User: A lone tryptophan sits near one end of a mostly helical site on the bacterial transcriptional activator domain-containing protein from Haloechinothrix salitolerans. How does this 63-residue minibinder sit against it?

Target: MEAAQALDALLRDYHAKLAPDLDEAWLEAEREHLHQQVIGAMRALMSCHDEYEERKLATLDAIRALDPTNEALYREIIRTQARLGRHDAIDDTLDLLKRELDKLDERPSSEILQLARSLRSQQYER

Starting binder: MTPAQREVAALRKEANRLQRRADRLAEMEQTDEVKEEIFDLLDQIIPLLQRRKEIIDEVAAAL

The predicted pose of the binder on its target:
Amino acid sequence: MEAAQALDALLRDYHAKLAPDLDEAWLEAEREHLHQQVIGAMRALMSCHDEYEERKLATLDAIRALDPTNEALYREIIRTQARLGRHDAIDDTLDLLKRELDKLDERPSSEILQLARSLRSQQYER
Amino acid sequence: MTPAQREVAALRKEANRLQRRADRLAEMEQTDEVKEEIFDLLDQIIPLLQRRKEIIDEVAAAL
């Protein structure tokens, strides 16, 4: 009886060790597949012309939430906000990116910060 | 394969099928009809991606 309990505990521990390793590999693969499909959705979305900017922005935000550290999505969101005349929303979008990257001890790239400054300066030319 | 893994694979394959249609449309002249079909496809794709993320996150949390 004690030996059977000890063997059962060992088999459970052995199974738990293998299951996390297999689940980790599966999770990494499926996260990469999801990331690539988000990129594909973004690519198809970007083929649409300007008169759909509000719907484009809503769709971009939905796919941003699926891939929340992908700066390419945030760059396109702030470009779309600027085209809609919503330059005041750009800072909120950058704050969201900063919060998501902070979870990974990362900072926004100089590229998106320079883009945001450029878009904000364009509003003053009108 | 676990039931979760089987469901994720099925959702991924369907999303891929819809994405291939969207990619073909994106190469066409962007008439209003083409744009509306792209958005209709994206409206179908996004829930599939959302459901996959939910399952993936649930499995990860159970580890």
């Amino acid at each position: 009886m004690e030996a059977a309990q000890a063997l059962d505990a060992l088999l459970r521990d052995y199974h738990a060790k293998l299951a996390p390793d297999l689940d980790e590999a599966w999770l990494e693969a499926e996260r990469e597949h999801l990331h690539q499909q988000v990129i594909g959705a973004m690519r198809a979305l970007m083929s649409c012309h300007d008169e759909y900017e509000e719907r484009k922005l809503a769709t971009l935000d939905a796919i941003r939430a699926l891939d929340p550290t992908n700066e390419a999505l945030y760059r396109e969101i702030i470009r779309t906000q600027a085209r809609l005349g919503r330059h005041d929303a750009i800072d909120d979008t950058l704050d969201l990116l900063k919060r998501e990257l902070d979870k990974l001890d990362e900072r926004p790239s100089s590229e998106i910060l320079q883009l945001a400054r450029s878009l904000r300066s364009q509003q003053y030319e009108r | 394969m676990t039931p979760a893994q089987r469901e994720v694979a099925a959702l991924r394959k369907e999303a891929n099928r819809l994405q291939r249609r969207a990619d073909r449309l994106a190469e066409m002249e962007q008439t209003d009809e083409v744009k509306e079909e792209i958005f209709d496809l994206l409206d179908q794709i996004i829930p599939l991606l959302q459901r996959r993320k939910e399952i993936i996150d649930e499995v990860a949390a159970a580890l």

Advisor: The binder's first helix runs from target Trp26 past Glu30 and Gln37 to Arg43. Its second returns from the target loop around Cys48 and Tyr52, past Leu45 and Leu66, to Leu27. All structures and binding changes here are computed, and none is confirmed by measurement.

User: How would mutating the binder's Ile38 to Tyr and Leu49 to Phe change engagement?

Advisor: Predicted engagement is about the same, so the start remains the running best. On the second helix, Phe49 keeps leucine's contacts with target Leu34, Gln37 and Leu66 and adds Val38. Tyr38 gives up packing against target Ala44 and Cys48, and binder Gln19 loses its hydrogen bonds. Gains and losses may cancel.

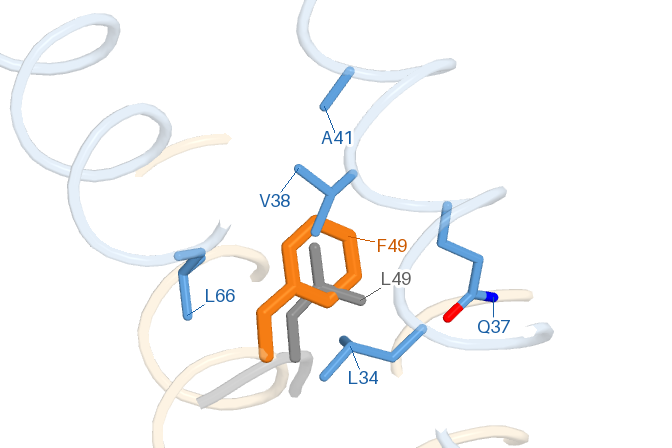
Leu49 to Phe near target Leu34, Val38 and Leu66, with the old side chain gray, the new one orange and target residues blue. Throughout, dashed lines are the polar contacts of just the one model drawn; the text goes by what most predictions agree on, which may be fewer bonds.

User: Does Phe39 to Gln reduce binding?

Advisor: No, predicted binding holds. The second-helix ring lies against target Leu45, Cys48, Tyr52, Arg55 and Lys56, whereas glutamine hydrogen-bonds to target His49. New packing by binder Leu42 and Ile46 may compensate.

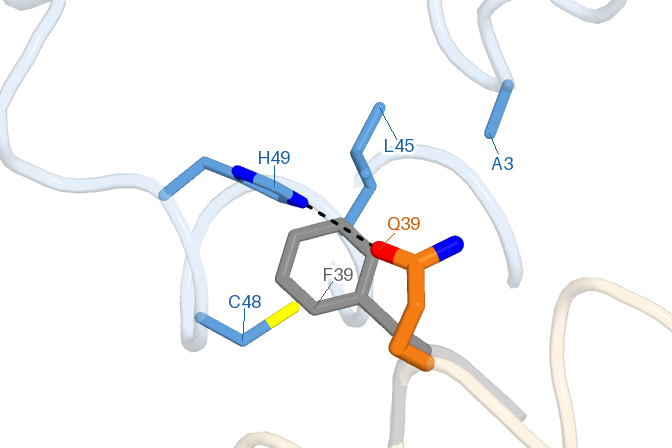
Phe39 to Gln near target Cys48 and His49, with the old binder laid onto the new pose.

User: If we introduced Leu63 to Ile, should we expect improvement?

Advisor: No, expect no meaningful change. This terminal residue keeps touching target Asp23 and adds Leu27, apparently too peripheral a gain to matter.

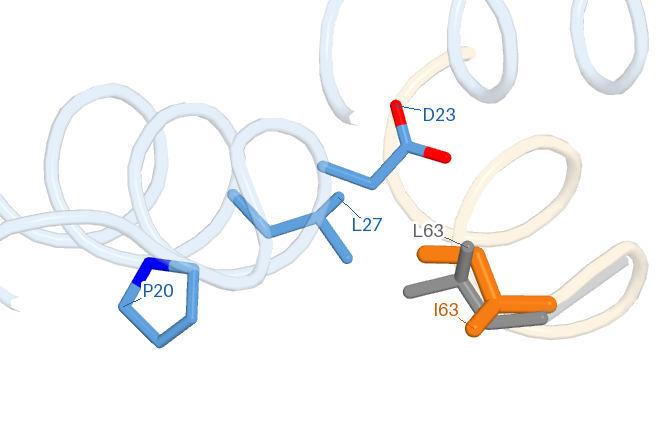
Leu63 to Ile beside target Asp23 and Leu27.

User: How would Val8 to Lys with Ile46 to Met affect engagement?

Advisor: They weaken predicted engagement. Lys8, on the first helix, adds a salt bridge to target Glu30, and Met46 reaches target Leu66 as well as Ala62 and Ile63. However, binder Gln5 leaves target Trp26, and binder Arg12 loses its hydrogen bond to target Gln37. The longer side chains may disturb their neighbours, though neither can be singled out.

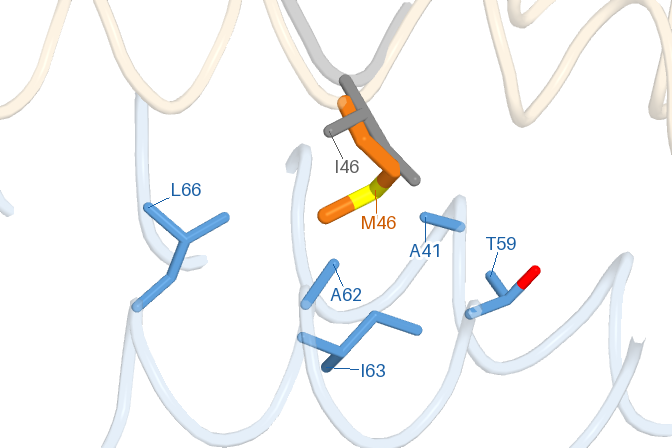
Ile46 to Met near target Ala62, Ile63 and Leu66.

User: Does Asn16 to Tyr reduce binding?

Advisor: No, modelled binding is similar. The first-helix asparagine hydrogen-bonds to target Gln37, which tyrosine only grazes, so that bond seems dispensable.

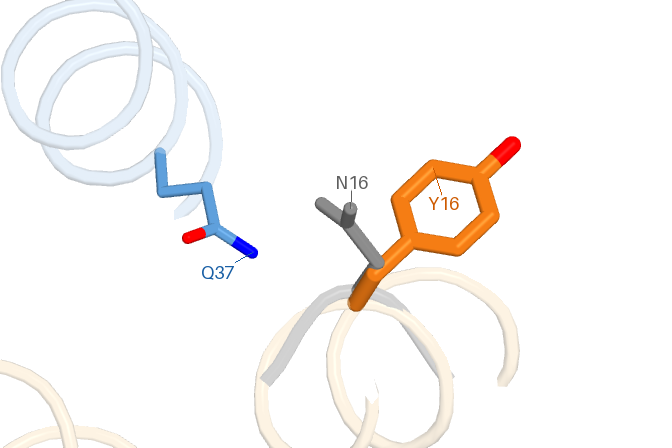
Asn16 to Tyr beside target Gln37.

User: Should we expect Asp32 to Val with Ile46 to Leu to improve the binder?

Advisor: No, expect little difference. Valine removes a negative charge near target Glu51 at the start of the second helix, but only brushes target Tyr52. Leu46 keeps target Ile63 and loses Ala62, perhaps offsetting any relief from repulsion.

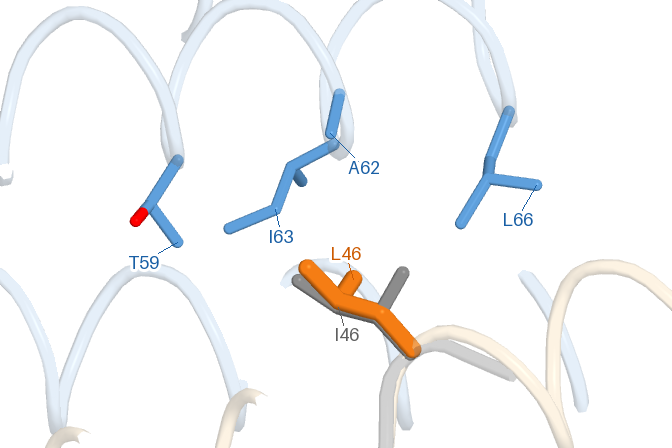
Ile46 to Leu near target Ala62 and Ile63.

User: What would Ile46 to Leu with Lys53 to Ile do to engagement?

Advisor: They weaken it in the prediction, and the binder shifts. Lys53, on the second helix, originally rests against target Leu34 and Leu66. Ile53 instead meets target Leu10, Tyr14 and Leu18, while Leu46 moves to Ala3, Ala6 and Leu7. Since Leu46 is tolerated in the previous pair, suspicion falls on Ile53, whose greasiness may favor another surface.

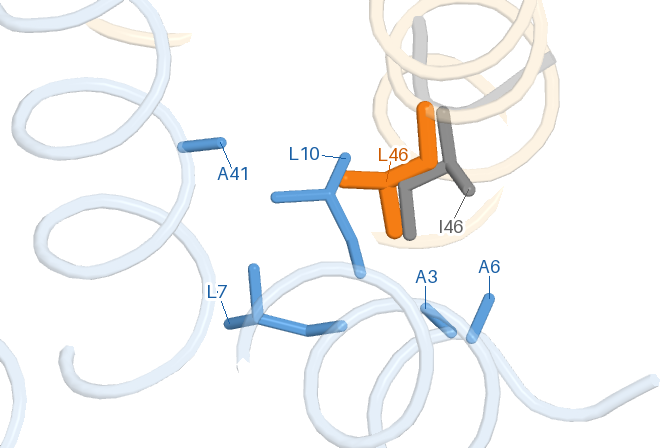
Ile46 to Leu near target Ala3, Ala6 and Leu7, with the old binder laid onto the new pose.

User: Does Asp40 to Glu reduce binding?

Advisor: No, computed binding holds, although this second-helix position loses its salt bridge to target Arg55. Binder Glu36 and Asp43 also pair with that arginine, which may make the bridge redundant.

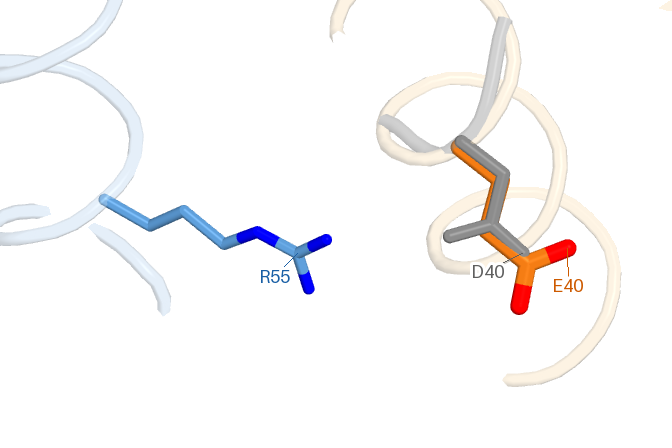
Asp40 to Glu beside target Arg55.

User: If we introduced Phe39 to Asp, should we expect improvement?

Advisor: No, expect much the same binding. Like glutamine, aspartate trades the ring's broad packing for a hydrogen bond to target His49, while binder Leu42 and Ile46 gain contacts. An aromatic side chain appears optional here.

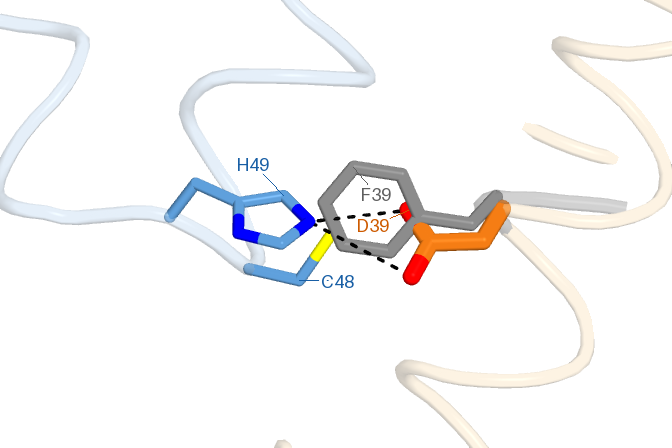
Phe39 to Asp near target Cys48 and His49, with the old binder laid onto the new pose.

User: How would Arg12 to His with Leu42 to Tyr change engagement?

Advisor: Predicted engagement falls. His12, on the first helix, still touches target His33 but loses arginine's salt bridge to Glu30 and hydrogen bond to Gln37. Tyr42, on the second, exchanges target Leu45 and Thr59 for Ala44, and binder Gln19 loses its backbone hydrogen bonds. Lost charge, added bulk or both could be responsible.

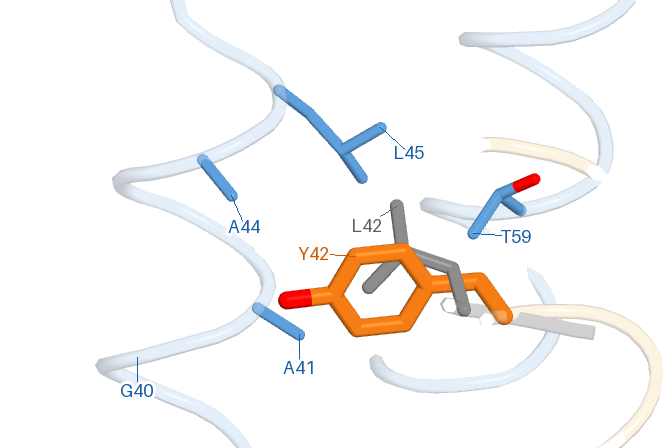
Leu42 to Tyr near target Ala41, Ala44, Leu45 and Thr59.

User: Do Ile46 to Tyr and Leu49 to Tyr reduce binding?

Advisor: Yes, they are predicted to reduce it. Tyr49 adds target Val38 and a hydrogen bond to the Gln37 backbone, but Tyr46 swaps target Ile63 for Leu66, and binder Lys53 leaves target Leu34. These large, polar-tipped rings may together crowd a hydrophobic patch.

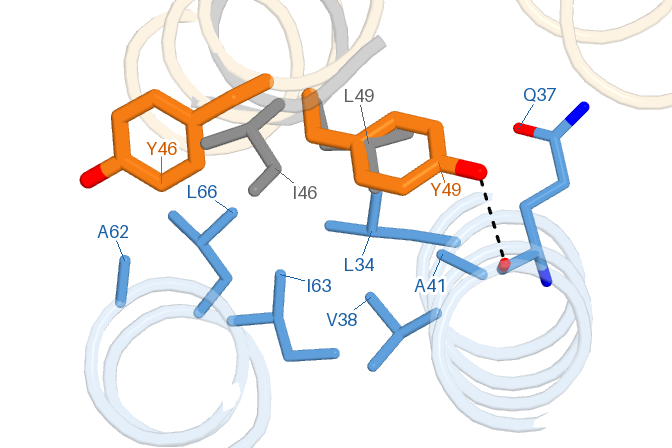
Leu49 to Tyr and Ile46 to Tyr near target Leu34, Gln37, Ile63 and Leu66.

User: Should we expect improvement from Ala15 to Lys with Leu49 to Pro?

Advisor: No, expect a large decline, with no reliable bound arrangement to inspect. Ala15, on the first helix, only skims target Gln37, whereas Leu49 nestles against target Leu34 and Leu66. Proline lacks the backbone hydrogen a helix needs, making it the likelier cause, though the lysine may contribute.

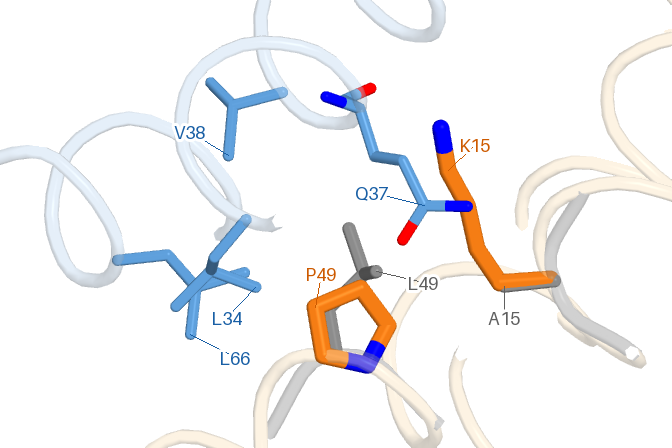
Leu49 to Pro and Ala15 to Lys near target Leu34, Gln37 and Leu66, with the variant laid onto the earlier design's pose.

User: How would Lys35 to Gln change engagement?

Advisor: It strengthens predicted engagement, and this variant becomes the running best. Early in the second helix, glutamine gives up lysine's salt bridge to target Glu51, keeps the packing against Cys48 and Tyr52, and hydrogen-bonds to the His49 backbone. A neutral amide fitted to the loop seems worth more than the charge pair.

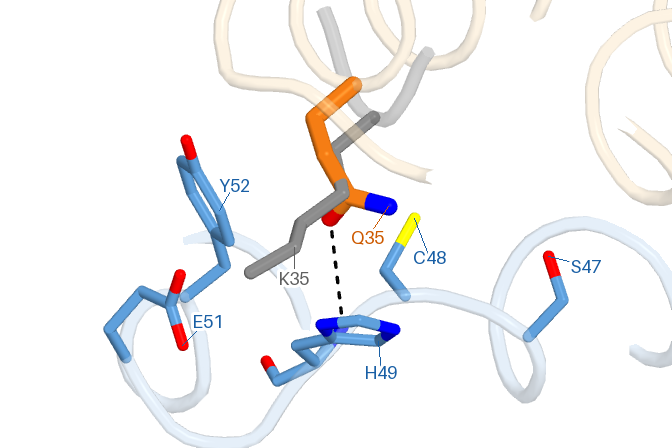
Lys35 to Gln near target Cys48, His49, Glu51 and Tyr52.

User: With Gln35 carried forward, does Gln30 to His reduce binding?

Advisor: No, predicted binding holds. From the loop between the binder's helices, histidine touches target Ser47 as well as His49, but that extra contact brings no clear benefit.

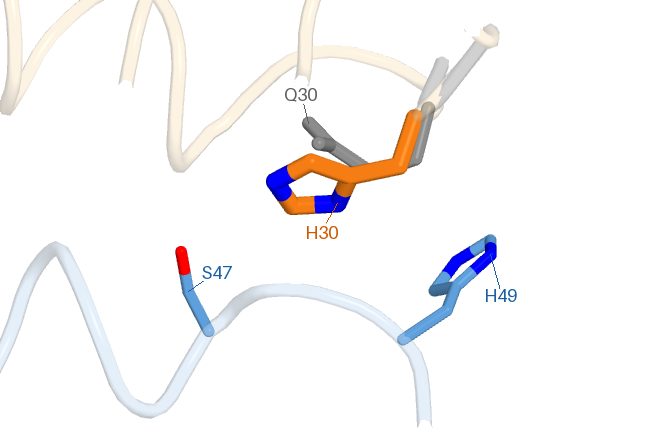
Gln30 to His beside target Ser47 and His49.

User: If we introduced Ala15 to Gly, should we expect improvement?

Advisor: No, expect no real change. Both residues make only glancing contact with target Gln37, so the methyl group probably contributes little.

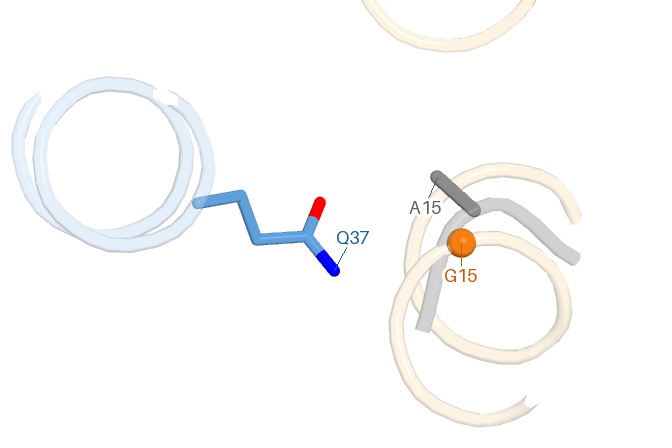
Ala15 to Gly beside target Gln37.

User: How would Phe39 to Leu affect engagement?

Advisor: Modelled engagement stays level. The smaller leucine keeps target Cys48, Tyr52 and Arg55 but loses Leu45 and Lys56. Binder Leu42 and Ile46 again pick up packing, which may make up the difference.

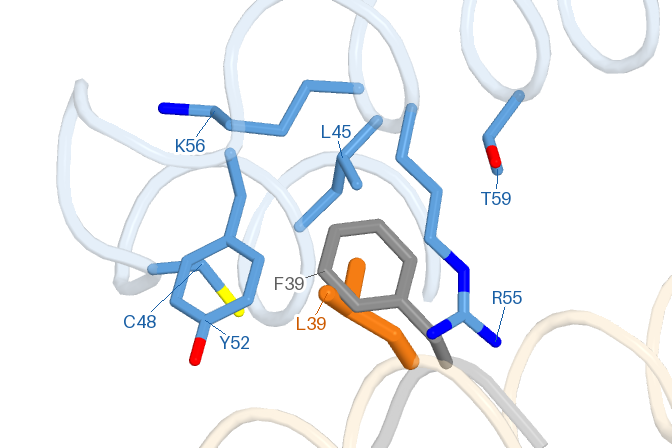
Phe39 to Leu near target Leu45, Cys48, Tyr52 and Arg55.

User: Do Gln30 to Lys and Arg52 to Gln reduce binding?

Advisor: No, they increase predicted binding, and both join Gln35 in the running best. Lys30 adds target Ser47 to its His49 contact. Gln52, on the second helix, keeps the hydrogen bond to target Gln37 but stops touching Leu34. Histidine at position 30 touches the same residues without benefit, so the contacts don't explain the gain, and neither mutation can take sole credit.

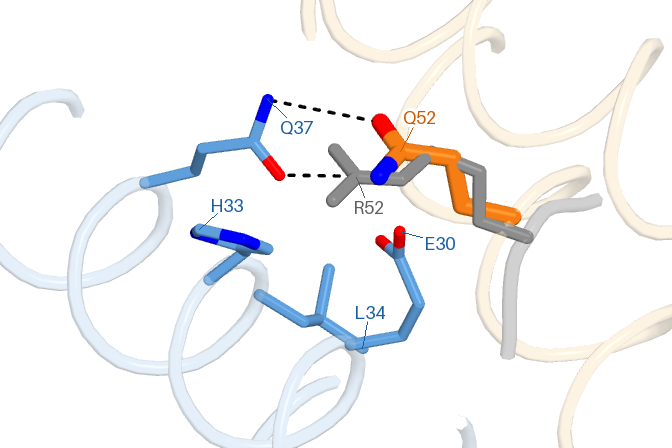
Arg52 to Gln near target Leu34 and Gln37.

User: Should we expect Ile56 to Glu with Leu63 to Phe to improve on that?

Advisor: No, expect a similar result. Late in the second helix, Glu56 adds contact with target Leu27 but puts a negative charge near target Glu30. Phe63 adds target Glu24, and binder Asp57 pairs with target Arg31, while binder Val59 and Ala60 leave Leu27. These changes may balance.

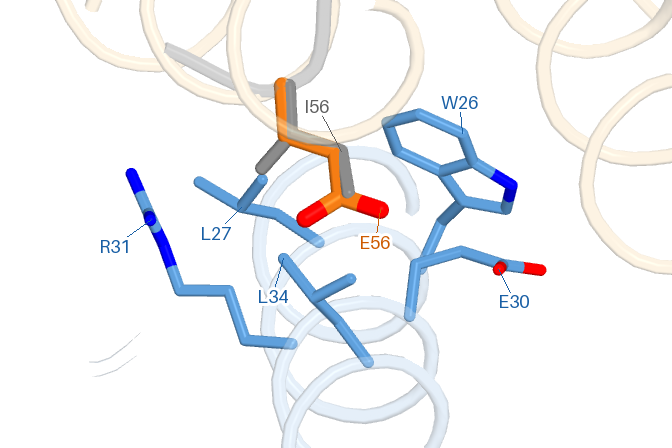
Ile56 to Glu near target Leu27, Glu30 and Arg31.

User: How would Asp32 to Ala with Phe39 to His change engagement?

Advisor: They weaken predicted engagement greatly, and the binder shifts. Ala32 loses the hydrogen bond that aspartate makes to target Tyr52 in the running best. His39 retains only target Cys48 from the old packing and hydrogen-bonds to His49, from which binder Lys30 and Gln35 pull away. Earlier variants tolerate changes at either position, so losing both holds on Tyr52 may be the problem.

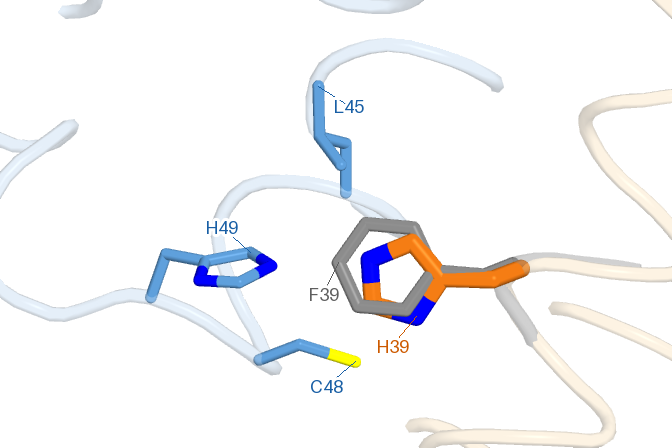
Phe39 to His near target Cys48 and His49, with the old binder laid onto the new pose.

User: Which design is best overall?

Advisor: The one carrying Lys35 to Gln, Gln30 to Lys and Arg52 to Gln. It is predicted to bind far better than the start, with a confidently modelled interface.

Its sequence: MTPAQREVAALRKEANRLQRRADRLAEMEKTDEVQEEIFDLLDQIIPLLQRQKEIIDEVAAAL

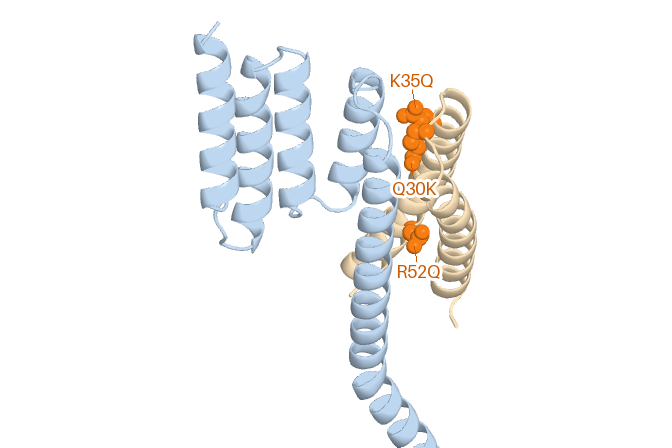
The whole final complex, with the target pale blue, the binder pale orange and side chains that differ from the start as orange spheres.

User: What does this target want from a binder?

Advisor: The predictions favor a neutral amide at binder position 35, against the target loop from Cys48 to Tyr52, supported by the combination of Lys30 and Gln52. They favor keeping aliphatic Leu42, Ile46 and Leu49 along the hydrophobic surface formed by target Leu45, Ile63, Leu34 and Leu66, with long Lys53 beside them. On the first helix, they favor small, nonpolar Val8 against target Trp26 and positive Arg12 at target Glu30. Most of that evidence comes from paired mutations, so individual roles remain inferences.

Binder positions 16, 39, 40 and 63 tolerate the single changes tried, as does 15 with glycine. The predictions argue against proline inside the second helix, tyrosines at both 46 and 49, isoleucine at 53 alongside Leu46, and giving up Asp32 and Phe39 together.